# Substitutions in a minibinder against a UrcA family protein

Target, a UrcA family protein from Alphaproteobacteria: MGSLVRRLVASSVLASTMLATTAHAALDRAQFEATLVAARDYADDRSLIFYCLRGSVETVPFLYAGLQADLEQALQKMKAAGASSRQSAEMVQVVLSNVRFCPRDAKDDTLERRCITKDVERSRAEVKGVSMPLFLRPPFDKFGK

Starting binder, 65 residues: MTPQEEAEAAIAELRKQLKKAQKERRKAVADGENGKGLAIALQLLIDRLQFKINLLEMFIKFIQE

The two are predicted to dock like this:
Amino acid sequence: MGSLVRRLVASSVLASTMLATTAHAALDRAQFEATLVAARDYADDRSLIFYCLRGSVETVPFLYAGLQADLEQALQKMKAAGASSRQSAEMVQVVLSNVRFCPRDAKDDTLERRCITKDVERSRAEVKGVSMPLFLRPPFDKFGK
Amino acid sequence: MTPQEEAEAAIAELRKQLKKAQKERRKAVADGENGKGLAIALQLLIDRLQFKINLLEMFIKFIQE
Repeated sequence: MGSLVRRLVASSVLASTMLATTAHAALDRAQFEATLVAARDYADDRSLIFYCLRGSVETVPFLYAGLQADLEQALQKMKAAGASSRQSAEMVQVVLSNVRFCPRDAKDDTLERRCITKDVERSRAEVKGVSMPLFLRPPFDKFGK
Repeated sequence: MTPQEEAEAAIAELRKQLKKAQKERRKAVADGENGKGLAIALQLLIDRLQFKINLLEMFIKFIQE
């Protein structure tokens, strides 16, 4: 466990050459890639929510607390599935790097259209999907059993 | 660097940015109505910075367990 090995892992996104996931349990490549996809999709969904509520200063702290709680539970599921600390760090980094924190005066016509619904059934399905916590999304929903 | 060392370095930088944002917000509030828009924007930035710090602190605690 030399500093060189830690530096190489830190400087590369899941370098395949570090597949010598040796004595340390780790998610396999397919499982780990699926978790990163889910994390990115989750971050995009949260970005939509932050955009729609960008004018409500008092609401944003509650959204952040919920995002942190979601991530904490997702981390517990990854640990139960055998994820390494490096894999967990990468998942957190994907979320932090992809959640967009919109300024109050942001304008995005595509996101704005998604905030306004004209179809009750579409609105309910979109809200349910966008609101789904990370730890309930595949593959996280299968971790730990 | 380990994931913990990387998170600790990020927290230190975020705390510097947080102190600066808080100072600027206090100045905007002191400007009264003329600073209200800026104060709101700075509060959103402050909340974002605090969130990133809180999350990284949770992550450090998580990997130490």

The site is mostly helical, with a hydrophobic surface formed by target Y64, L67, L71, L75 and L96. The binder's second helix lies along it, while the start of its first helix meets target R86. All structures and outcomes here come from computational prediction, and none is measured.

## 1. E65->S

The binder's terminal E65 grazes target Q76 and K79. Serine is predicted to be beneficial. S65 hydrogen-bonds to target K79, including through backbone, perhaps because a shorter side chain lets the terminus settle closer. This variant becomes the template, the best design so far and the basis for further substitutions.

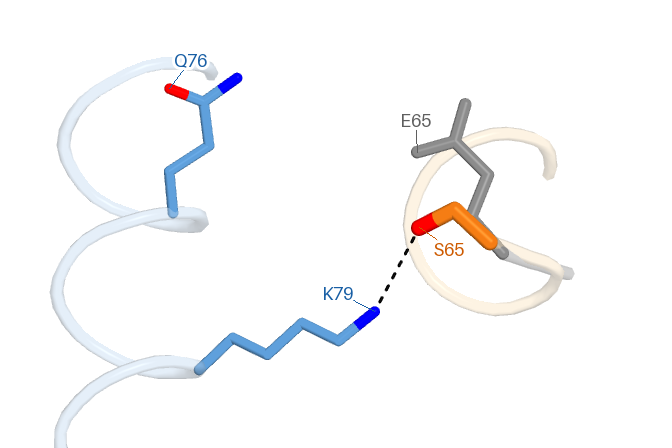
E65->S beside target Q76 and K79, with the old side chain gray, the new one orange and target residues blue. Here and below, any dashes link polar atoms that lie close in one sampled model; the description keeps to bonds found in a majority of the models.

## 2. N54->M

Binder N54, in helix 2, lightly contacts target Q68. With methionine, predicted affinity falls sharply. M54 rests against target Q68, but binder S65 loses its backbone hydrogen bond. These modest changes do not explain so large a drop.

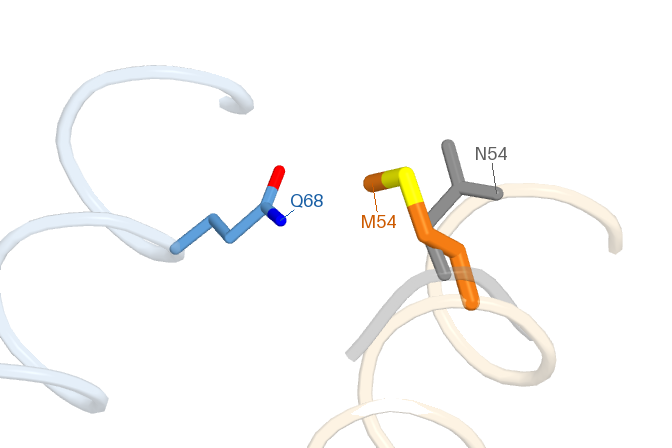
N54->M beside target Q68.

## 3. P3->E + D47->W

Binder P3, in helix 1, sits against target S85, R86 and A89, while D47 in helix 2 brushes target Y64. The variant scores below the template. W47 covers target V57, V60, P61 and Y64, but E3 makes little contact, and binder M1 and E6 release target R86. That loss may outweigh the added packing.

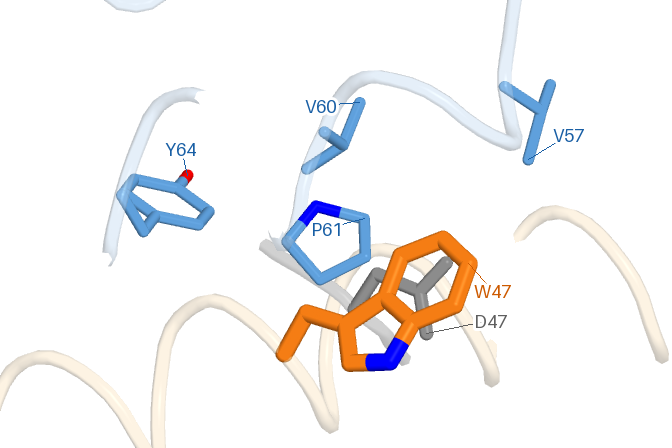
D47->W with target V57, V60, P61 and Y64.

## 4. M1->Y + F51->D

Binder M1 makes a backbone hydrogen bond to target R86, and F51, midway along the interface, contacts target Y64, L67, Q68 and F101. The pair is predicted to be strongly deleterious. No reliable pose emerges. Burying a carboxylate among nonpolar residues is a plausible cause, though neither substitution is tested alone.

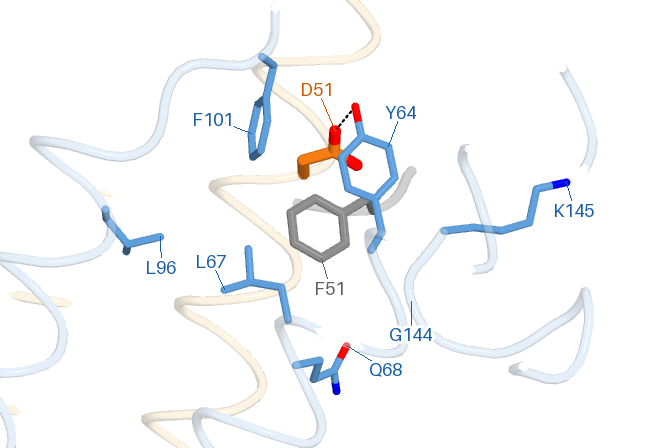
F51->D with target Y64, L67, Q68, L96 and F101.

## 5. L55->R

Binder L55 nestles against target L71 and L96. The arginine variant is expected to be a much weaker binder. It adopts a different pose, in which R55 retains only target L96. This hydrophobic patch probably cannot accommodate a long, charged side chain.

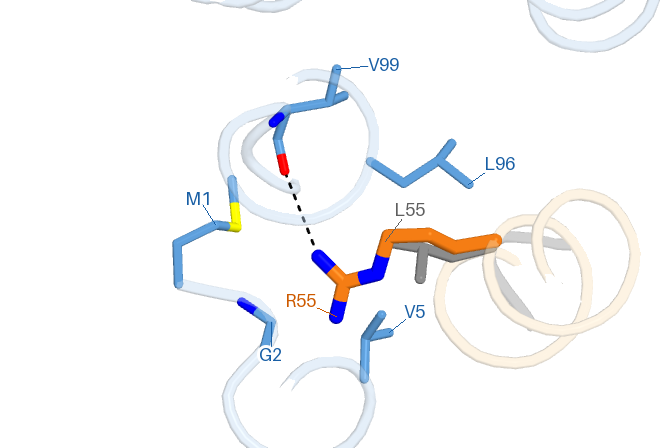
L55->R near target L96 and V99, with the old binder laid onto the new pose.

## 6. F51->M + K52->Y

Binder F51 touches target Y64, L67, Q68 and F101, and its neighbor K52 also touches target F101. The variant scores far below the template. The pose shifts: Y52 reaches target L96, but M51 loses target L67 and Q68. Methionine may fill the ring's space poorly, or tyrosine may displace the helix.

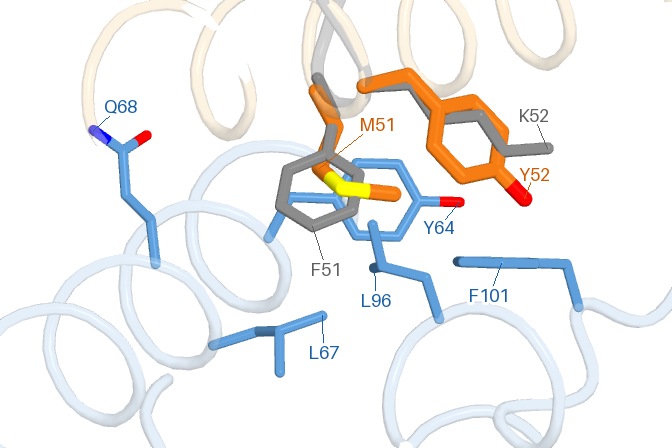
F51->M + K52->Y with target Y64, L67, Q68, L96 and F101.

## 7. K61->R + F62->I + S65->Q

Near the binder's C-terminus, K61 has no stable partner, F62 lies on target L75, Q76 and K79, and S65 bonds to target K79. The combination is predicted to be neutral, and the template stays. R61 remains free, I62 contacts target E72 and L75, and Q65 keeps the backbone bond, suggesting an even exchange of contacts.

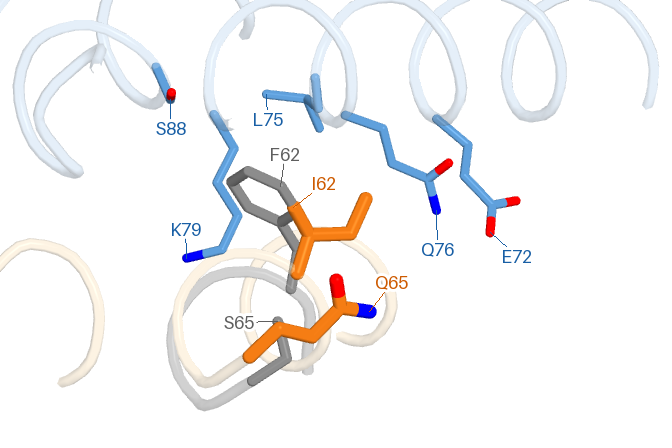
F62->I + S65->Q with target E72, L75, Q76, K79 and S88.

## 8. P3->A + L44->K + F62->L

Binder P3 contacts target S85, R86 and A89; L44 meets target V57 and R104; and F62 meets target L75, Q76 and K79. Predicted affinity drops steeply. In a shifted pose, K44 forms a salt bridge with target D105 and L62 touches target L71, E72 and L75, but the binder lets go of target R86. The new bridge apparently cannot offset the losses, which cannot be assigned to one substitution.

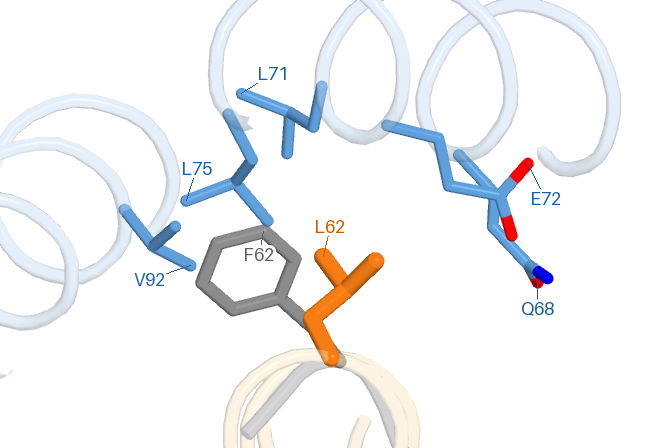
F62->L near target L71, E72 and L75, with the old binder laid onto the new pose.

## 9. L55->Y + F59->K

Binder L55 contacts target L71 and L96, and F59, one turn along, contacts target L75, S88, A89 and V92. The substitutions are expected to hurt badly. The binder cannot be placed with confidence. Crowding at position 55, a buried charge at 59, or both could be responsible.

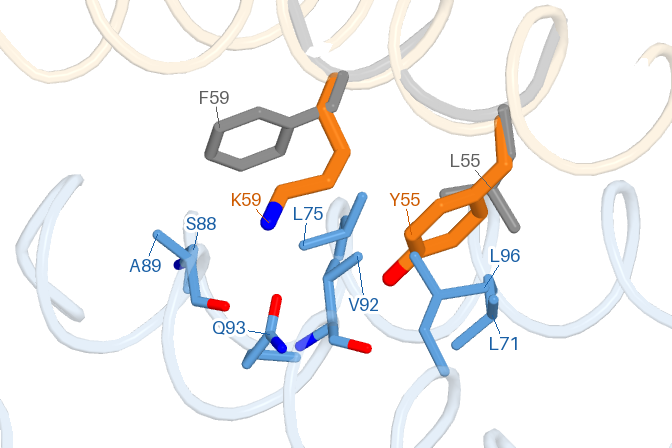
L55->Y + F59->K near target L71, L75, V92 and L96, with the variant laid onto the template's pose.

## 10. F62->E

Binder F62 leans on target L75, Q76 and K79. Glutamate leaves predicted affinity about level and is not kept. The pose shifts, with E62 forming a salt bridge to target K79 and touching target L75, S88 and A89. Binder N54 also gains a hydrogen bond to target Q68. These gains may balance the loss of contacts with target R86.

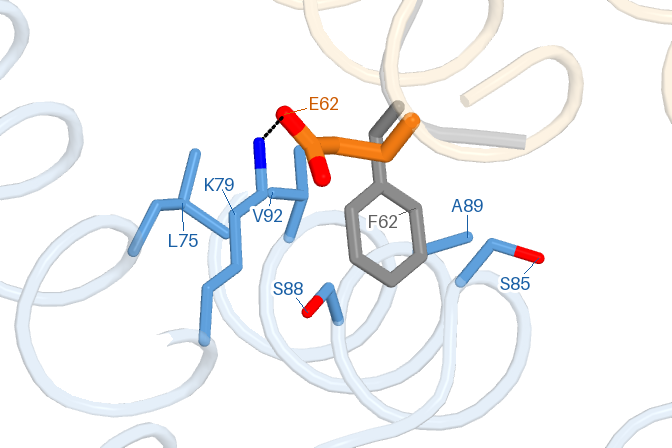
F62->E near target L75, K79, S88 and A89, with the old binder laid onto the new pose.

## 11. L56->Y + I63->V

In binder helix 2, L56 skims target L96 and I63 skims target S85. The variant scores above the template and replaces it. Y56 lies against target L96 and hydrogen-bonds to target Q93, while V63 stays marginal. Tyrosine's ring and hydroxyl seem suited to this mixed surface, although its effect is not isolated.

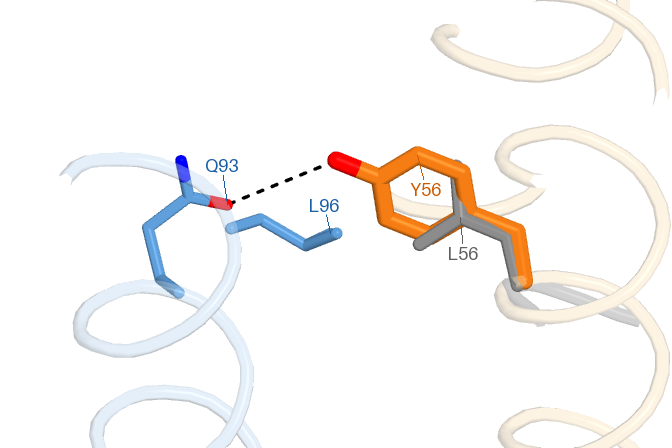
L56->Y with target Q93 and L96.

## 12. L55->V + F62->I + S65->Q

Binder L55 contacts target L71 and L96, F62 contacts target L75, Q76 and K79, and S65 bonds to target K79. Predicted affinity rises, and all three substitutions enter the template. V55 keeps both partners and adds target Q68. I62 meets target E72 and L75, and both I62 and Q65 make backbone hydrogen bonds to target K79. Binder R48 moves from target F101 to target Y64. Compact valine may let the helix seat better, but variant 7, which shares the other two substitutions, differs in too many ways to establish this.

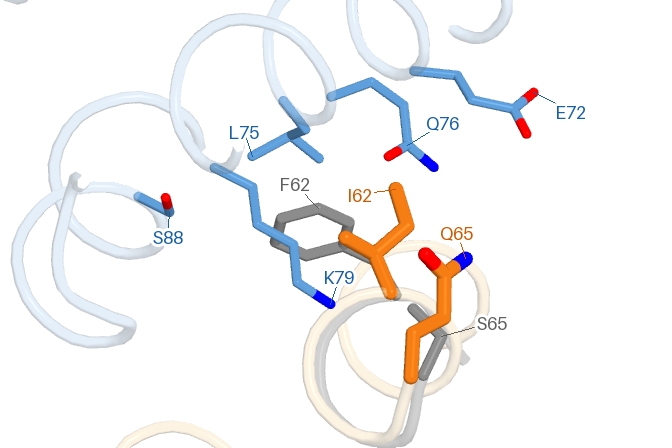
F62->I + S65->Q with target E72, L75, Q76, K79 and S88.

## 13. R48->L + V55->Y + Q65->E

Binder R48 rests on target Y64, V55 sits among target Q68, L71 and L96, and Q65 bonds to target K79. This set is predicted to be highly deleterious. It yields no dependable pose. Variant 9 also carries Y55, hinting that a large ring fits poorly there, though both include other substitutions.

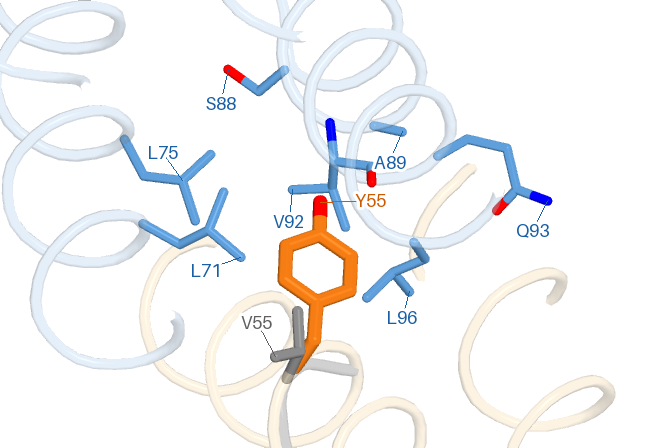
V55->Y near target L71, V92 and L96, with the variant laid onto the template's pose.

## 14. P3->Q + R48->I + K52->P

Binder P3 touches target S85 and R86, R48 touches target Y64, and K52 touches target L96. The variant is expected to bind far more weakly. Its placement is uncertain. Proline lacks the amide hydrogen needed within a helix, so P52 may distort helix 2, though the other substitutions could contribute.

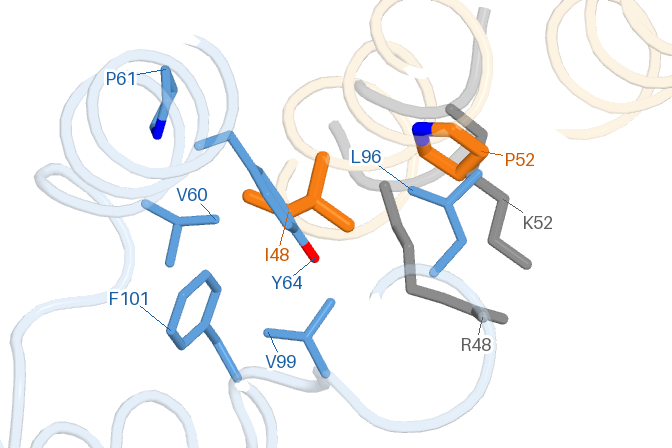
R48->I + K52->P near target Y64, L96 and F101, with the variant laid onto the template's pose.

## 15. D47->A + K52->I

Binder D47 now contacts target P61 and Y64, and K52 lies along target L96. The pair is expected to hurt. A47 retains only target Y64, I52 scarcely reaches target L96, and binder V55 loses target Q68 and L96. The shorter side chains may loosen packing around the core.

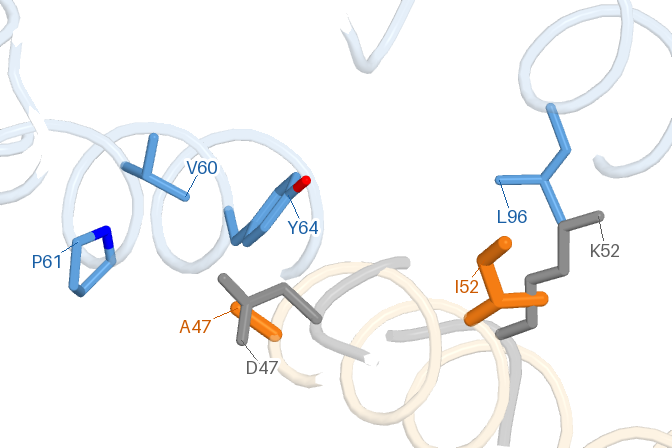
D47->A + K52->I with target V60, P61, Y64 and L96.

## 16. E6->K + L44->V

Binder E6 forms a salt bridge with target R86, and L44 contacts target V57, V60 and P103. Predicted affinity falls. K6 finds no stable partner, binder M1 loses its bond to target R86, and V44 only grazes target Y64. Charge repulsion and reduced reach probably weaken opposite ends of the interface.

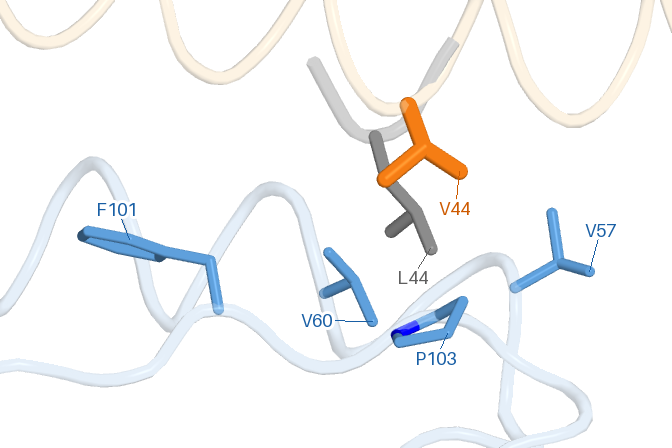
L44->V with target V57, V60, F101 and P103.

## What the predictions favor

Variant 12 ranks highest, with a confidently modelled interface and predicted binding far above the start. It carries L55->V + L56->Y + F62->I + I63->V + E65->Q.

Its sequence: MTPQEEAEAAIAELRKQLKKAQKERRKAVADGENGKGLAIALQLLIDRLQFKINVYEMFIKIVQQ

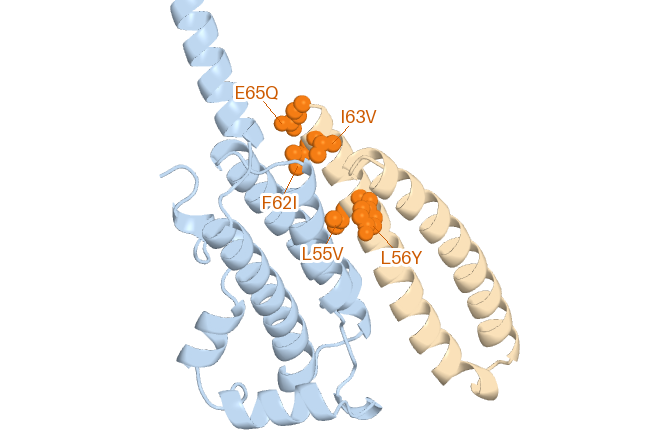
The final complex, with the target pale blue, the binder pale orange and side chains that differ from the start as orange spheres.

The predictions favor a hydrophobic face on binder helix 2: leucine at 44, phenylalanine at 51 and 59, a compact aliphatic residue at 55 and methionine at 58. Polar contacts surround it, with binder Y56 reaching target Q93, the C-terminal backbone holding target K79, and binder M1 and acidic E6 holding target R86 alongside binder P3. Binder position 62 accepts phenylalanine, isoleucine or glutamate, and the higher-ranked designs have an uncharged polar residue at 65.

On the binder, the predictions most clearly disfavor arginine at 55 and methionine at 54. Combined substitutions also argue against charge at 51 or 59, tyrosine at 55, proline within helix 2, shorter side chains at 44, 47 or 52, and changes that give up target R86 without compensation.